Student: The target is a Mrr domain-containing type IV restriction endonuclease protein from Bradyrhizobium, possibly just one domain, with this sequence: MITSTTPSSWQDLQQQSARILAECGFAVEVEKKVKLVRGHAEIDVYAEETLKGRKYVILCECKHWKAAVPQTVVHSFRSVMADVGAHKGYIISSSGFQSGSRDAAQMTNVELVTWDQFQDAFQASWLENCFTLVMTAKLDPLMSYSEPFLPQWFPSLPETDQQEFISLKETHDPLGWFAMSLSSYSRQLRNDYPSLPLKDIPDPTGKFNGLPADIMNAVGYRDLLDACLQHGELAITKFREIRDRNNQTGGE

The starting design is a 91-residue minibinder: KKKKSKKYKKLEKEAKKILDDMAKEMKDIIKDPDLSENIRKYLKEMAEILKELKKDPDNPDSEFILLLGFRRIFRSKNGDDDDDDDDDDFF

What is the site like?

Tutor: Every structure and outcome here is a prediction, with no binding measurements behind it. Residues numbered 140 and above are the target's; lower numbers are the binder's. The target offers a largely hydrophobic loop, including P148, F149 and L150, beside a helix bearing W177, M180, Y185 and L189. Acidic D140 and E147 lie nearby, as do basic R240 and R243. The binder meets this surface with three helices and an acidic tail ending in two phenylalanines. Each variant is compared with the baseline, the best design so far, and its substitutions carry forward only if it is superior.

Student: What comes of D to H at position 89 and F to W at position 91?

Tutor: The predicted effect is neutral, so the baseline stays. In the tail, H89 still hydrogen-bonds to Q152 through the backbone, while W91 gives up the phenylalanine's contacts with L150, P151, Q152 and P155. That loss costs surprisingly little.

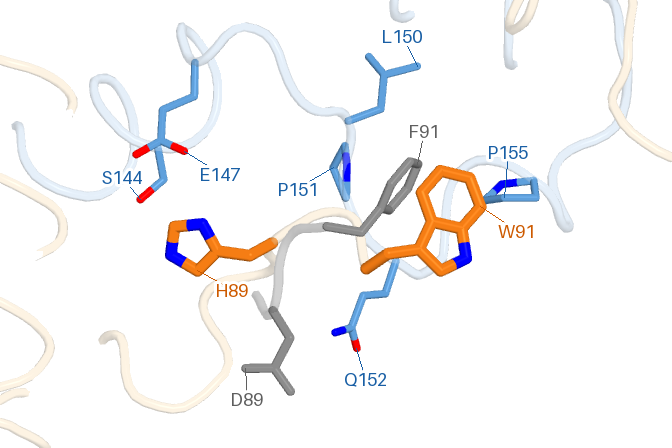
D to H at position 89 and F to W at position 91 near L150, P151 and Q152, with old side chains gray, new ones orange and target residues blue. Only one of the repeated predictions is pictured each time, with dashes for its possible hydrogen bonds; the discussion ignores those that don't recur across predictions.

Student: How about L to Y at position 35 and L to F at position 68?

Tutor: These are expected to help, and they enter the baseline. On helix 3, F68 keeps the leucine's contacts with E147, P148 and M180 and adds S146 and W177, so the ring may fill this space better. Y35, in a loop, only grazes P155. N38 also gains hydrogen bonds to Q162 and the E159 backbone, so the credit cannot be assigned.

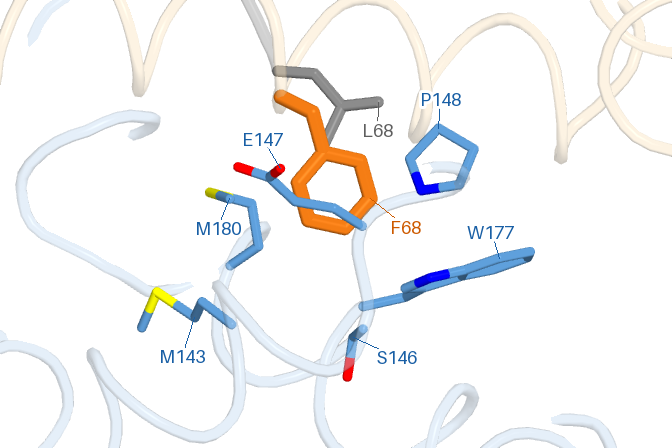
L to F at position 68, with S146, P148, W177 and M180.

Student: And F to Y at position 74 with D to E at position 88?

Tutor: By the score it is about level, leaving the baseline unchanged. Y74 still rests on Y185, though no longer on Q188, and its hydroxyl finds no target partner. Tail residue 88 goes from brushing S144 to no lasting contact.

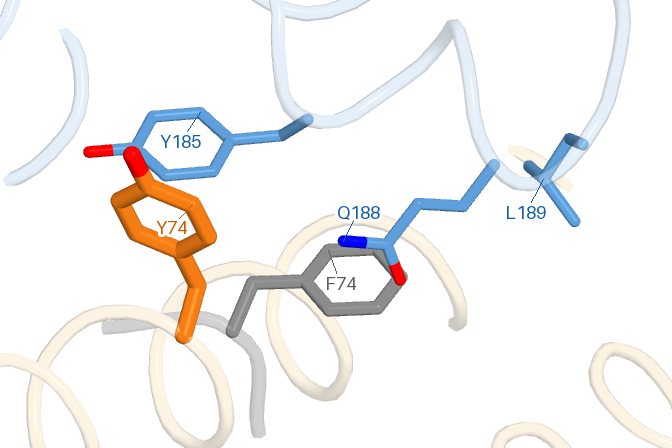
F to Y at position 74, with Y185, Q188 and L189.

Student: What about N to H at position 38, I to H at position 65 and F to L at position 70?

Tutor: The variant is inferior by the score. On helix 2, H38 trades hydrogen bonds with E159 and Q162 for one with Q163. H65 loses a faint contact with P148, and L70 still meets L189. A more polar residue beside the hydrophobic loop may fit poorly, but no single cause stands out.

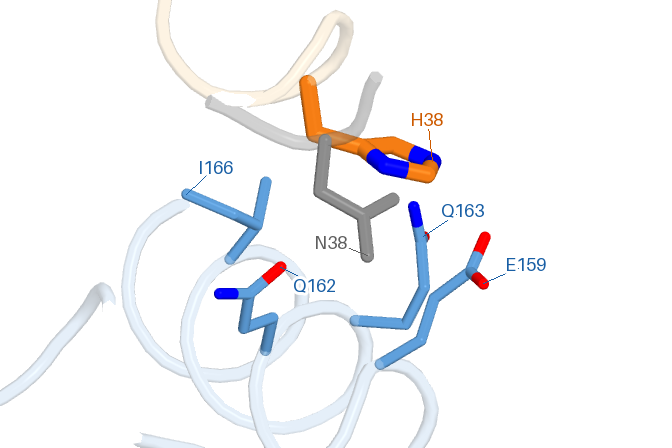
N to H at position 38, with E159, Q162 and Q163.

Student: What happens with F to M at position 64 and D to E at position 84?

Tutor: The predicted effect is positive, making this the baseline. Flexible M64 on helix 3 keeps W177 and S181 and also reaches M180. The longer E84 forms a salt bridge with R240 in place of a backbone hydrogen bond. Either could contribute, even though E63 loses its salt bridge with R190.

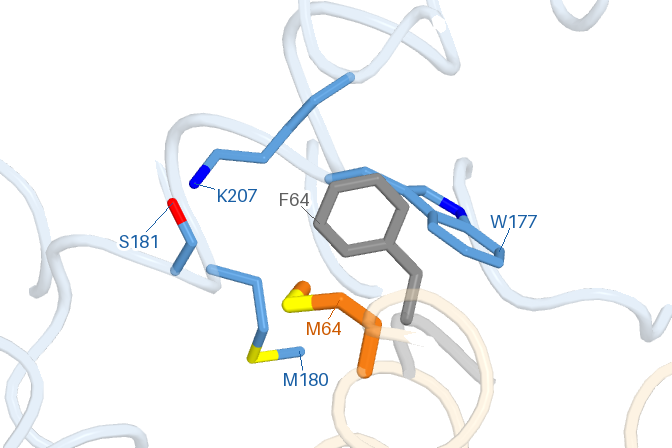
F to M at position 64, with W177, M180 and S181.

Student: How do Y to V at position 42 and R to M at position 71 fare?

Tutor: They are expected to hurt badly. On helix 2, Y42 lies against P148, L150, I166 and K169, and the short valine reaches none of them. On helix 3, R71 forms salt bridges with D140 and E147 and hydrogen bonds with S144 and the D140 backbone. Methionine retains much of the packing but none of those polar links. Both losses probably matter.

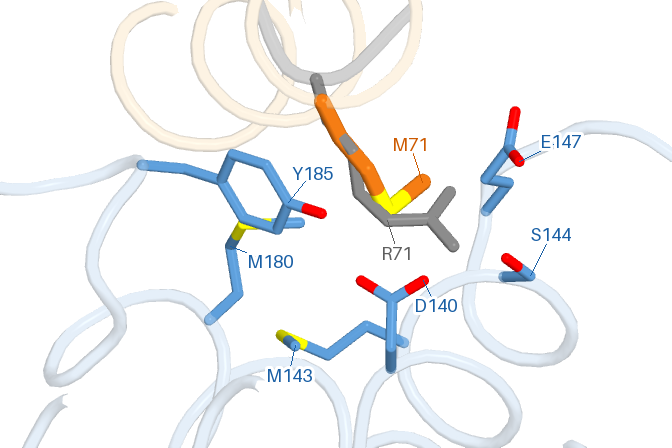
R to M at position 71, with D140, S144, E147 and M180.

Student: Take M to P at position 22 and I to L at position 39.

Tutor: This is far inferior by the score. P22 loses F149, L39 loses F154 and P155, and the binder shifts on the target. Proline lacks the backbone hydrogen a helix needs, so it may distort helix 1, although leucine's different branching could also matter.

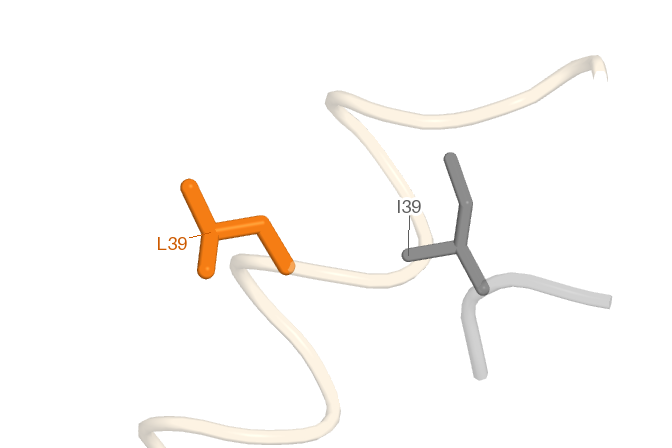
I to L at position 39, with the old binder overlaid on the new pose and no target residue near enough to draw.

Student: What of M to I at position 22, S to D at position 36 and D to S at position 89?

Tutor: The predicted effect is strongly negative. I22 and S89 preserve the contacts with F149 and Q152, respectively. In the loop before helix 2, however, S36's hydrogen bond to Q162 gives way to a negative charge near E159, and N38 loses its hydrogen bonds too. Repulsion is a plausible cause.

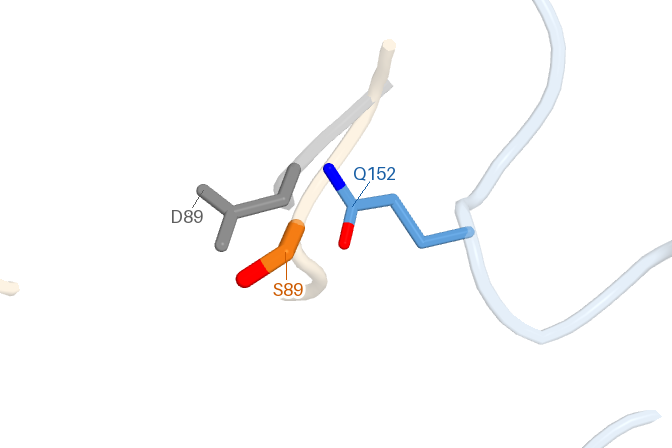
D to S at position 89, with Q152.

Student: And I to V at position 39 with R to F at position 71?

Tutor: The pair is expected to hurt. The smaller V39 keeps F154 but misses P155. F71 packs broadly, even reaching F149, yet cannot form the arginine's salt bridges or side-chain hydrogen bonds. Packing alone seems not to satisfy this acidic patch.

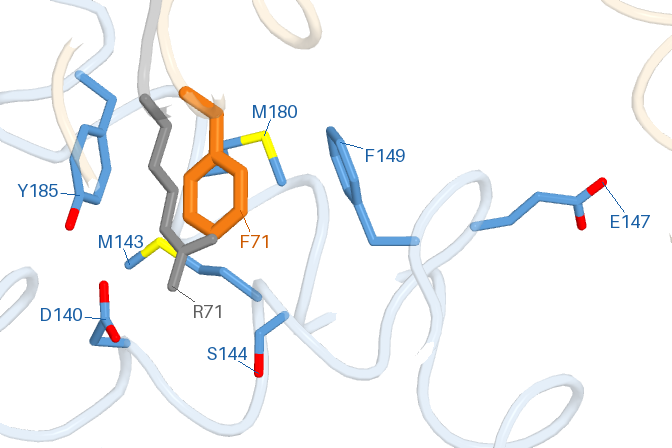
R to F at position 71, with D140, E147, F149 and Y185.

Student: What follows from N to P at position 38, R to L at position 71 and R to A at position 72?

Tutor: A large negative effect is predicted. P38 touches E159 and Q162 without the asparagine's hydrogen bonds. L71 retains only M180 and Y185, and A72 drops a salt bridge with E147. R75 picks up E147 and S144, but apparently cannot compensate.

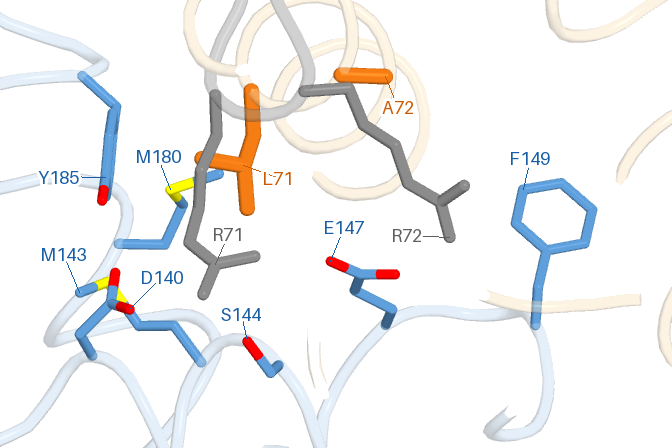
R to L at position 71 and R to A at position 72, with D140, E147, M180 and Y185.

Student: How about M to F at position 46 and R to A at position 72?

Tutor: By the score, that is much inferior. F46 on helix 2 contacts P148 as methionine does, while A72 again forfeits the E147 salt bridge, and L19 loses F149. The missing charge may be responsible, or the rigid ring may crowd the target's loop.

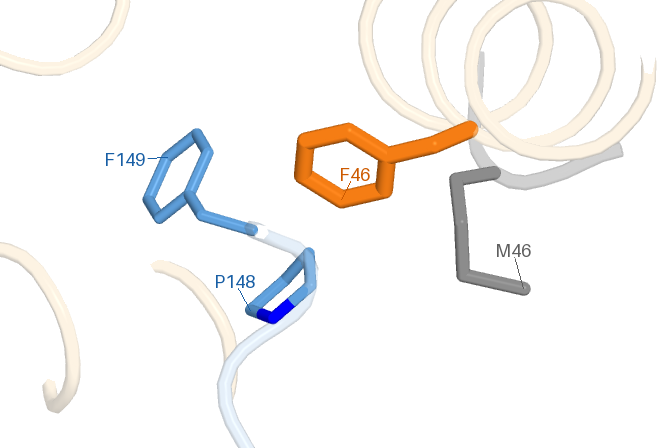
M to F at position 46, with P148 and F149.

Student: What about N to L at position 38, M to T at position 46 and D to T at position 85?

Tutor: This variant is superior by the score and becomes the baseline. T46 keeps the P148 contact and adds a hydrogen bond to its backbone, a good use for a small hydroxyl side chain. L38 rests on Q162 without the asparagine's hydrogen bonds, which suggests they are dispensable. T85 newly skims P141 and R240. Elsewhere, D87 gains a hydrogen bond to W153 and E63 regains R190, so the benefit may be shared.

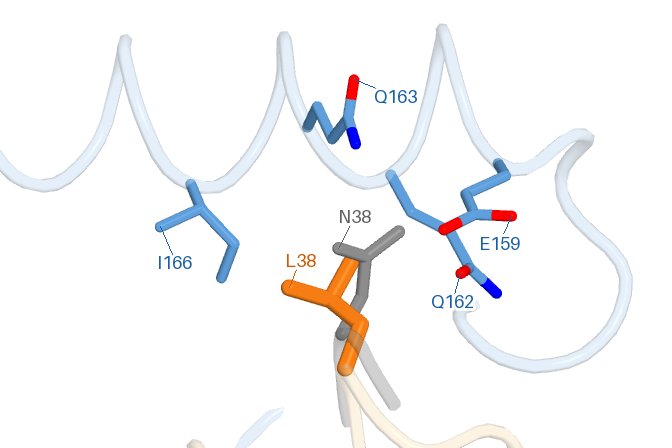
N to L at position 38, with E159, Q162 and I166.

Student: Consider I to K at position 39, R to L at position 75 and D to L at position 87.

Tutor: These are expected to hurt considerably. The binder shifts, and K39 loses P155 despite gaining a salt bridge with E159 and a hydrogen bond to Q162. L75 cannot keep the salt bridge with D140. L87 touches S184, abandoning the aspartate's hydrogen bonds with Y145 and W153 and its salt bridge with R243. The lost polar links may outweigh the new ones.

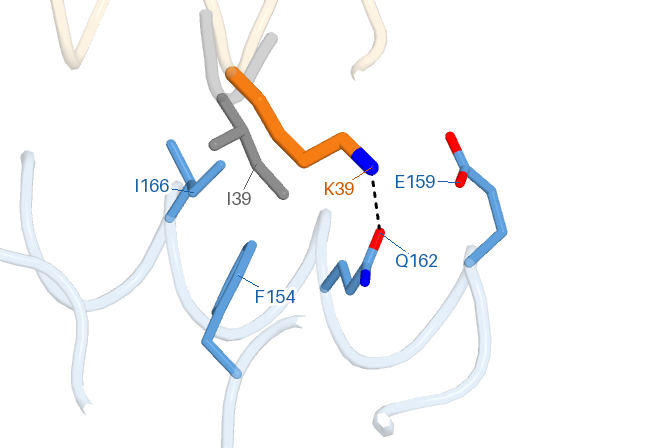
I to K at position 39, with F154, E159 and Q162 and the old binder overlaid on the new pose.

Student: And I to K at position 39 with I to L at position 49?

Tutor: The predicted effect is sharply negative. K39 keeps F154 but loses P155, with no salt bridge in return. L49 merely brushes P148, where isoleucine has no stable contact. Placing a charge against a hydrophobic patch is the likelier problem.

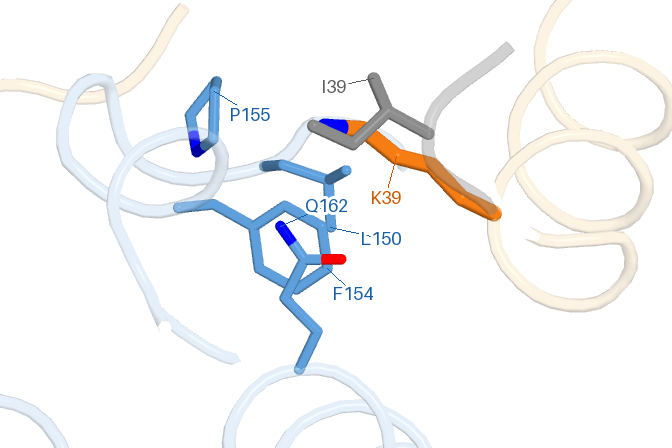
I to K at position 39, with L150, F154 and P155.

Student: What do D to Q at position 21 and D to G at position 86 do?

Tutor: They make the design inferior by the score. Position 21 has no lasting target contact either way, and position 86 swaps a marginal contact with R243 for one with W153. Those changes explain little. Glycine may loosen the tail, since E84 and D87 lose hydrogen bonds to R240 and W153, respectively.

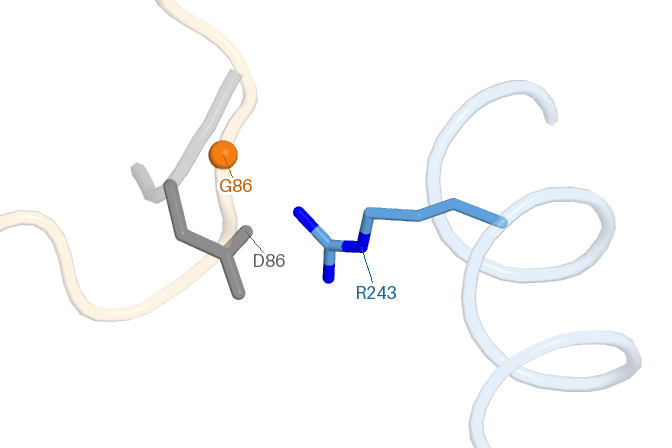
D to G at position 86, with R243.

Student: How do Y to W at position 42 and D to G at position 89 turn out?

Tutor: They are expected to hurt a great deal. W42 keeps L150, I166 and K169 but loses P148, including the tyrosine's hydrogen bond to its backbone. G89 retains the backbone hydrogen bond with Q152 but no longer packs there. Tyrosine's shape and hydroxyl may suit this spot, though a floppier tail could also contribute.

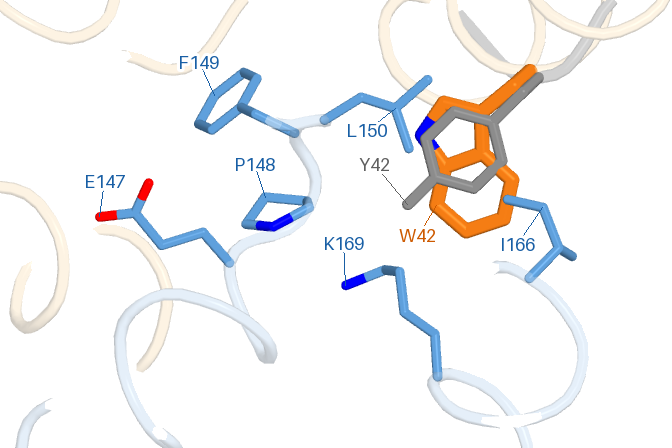
Y to W at position 42, with P148, L150, I166 and K169.

Student: What about F to A at position 70 and R to E at position 71?

Tutor: The predicted effect is heavily negative. A70 is too short to reach Q188 and L189. E71 still touches M180 and Y185 but sets a negative charge beside D140 and E147, probably turning attraction into repulsion.

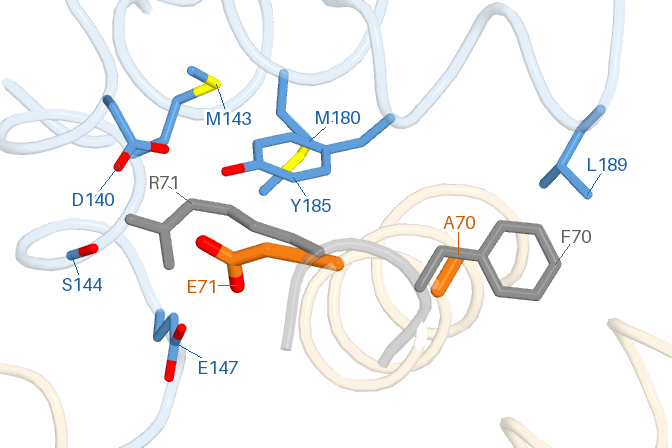
F to A at position 70 and R to E at position 71, with D140, E147 and L189.

Student: Which design is best overall?

Tutor: The current baseline, which is far superior to the start by the score and has a confidently predicted interface. It carries Y35, L38, T46, M64, F68, E84 and T85: KKKKSKKYKKLEKEAKKILDDMAKEMKDIIKDPDYSELIRKYLKETAEILKELKKDPDNPDSEMILLFGFRRIFRSKNGDDDDETDDDDFF

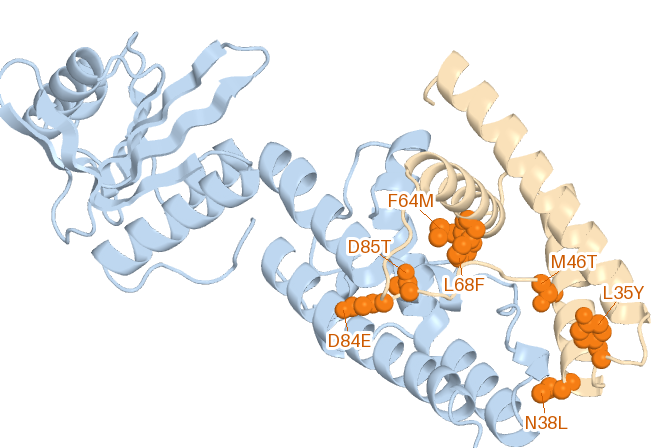
The final complex, with the target pale blue, the binder pale orange and side chains that differ from the start as orange spheres.

Student: So what does this target want from a binder?

Tutor: Substitutions come in groups, so individual roles remain inferences. The predictions favor arginines at positions 71, 72 and 75 facing D140 and E147, flanked by hydrophobic M64 and F68 against W177 and M180, and F70 against L189. On helix 2, they favor isoleucine at 39 against F154 and P155, with tyrosine at 42 and threonine at 46 hydrogen-bonding to the P148 backbone. M22 covers F149, and acidic D87 ties the tail to Y145, W153 and R243.

They disfavor removing those arginines, placing acids near D140, E147 or E159, and putting lysine at 39. Helical prolines and tail glycines also appear only in inferior variants.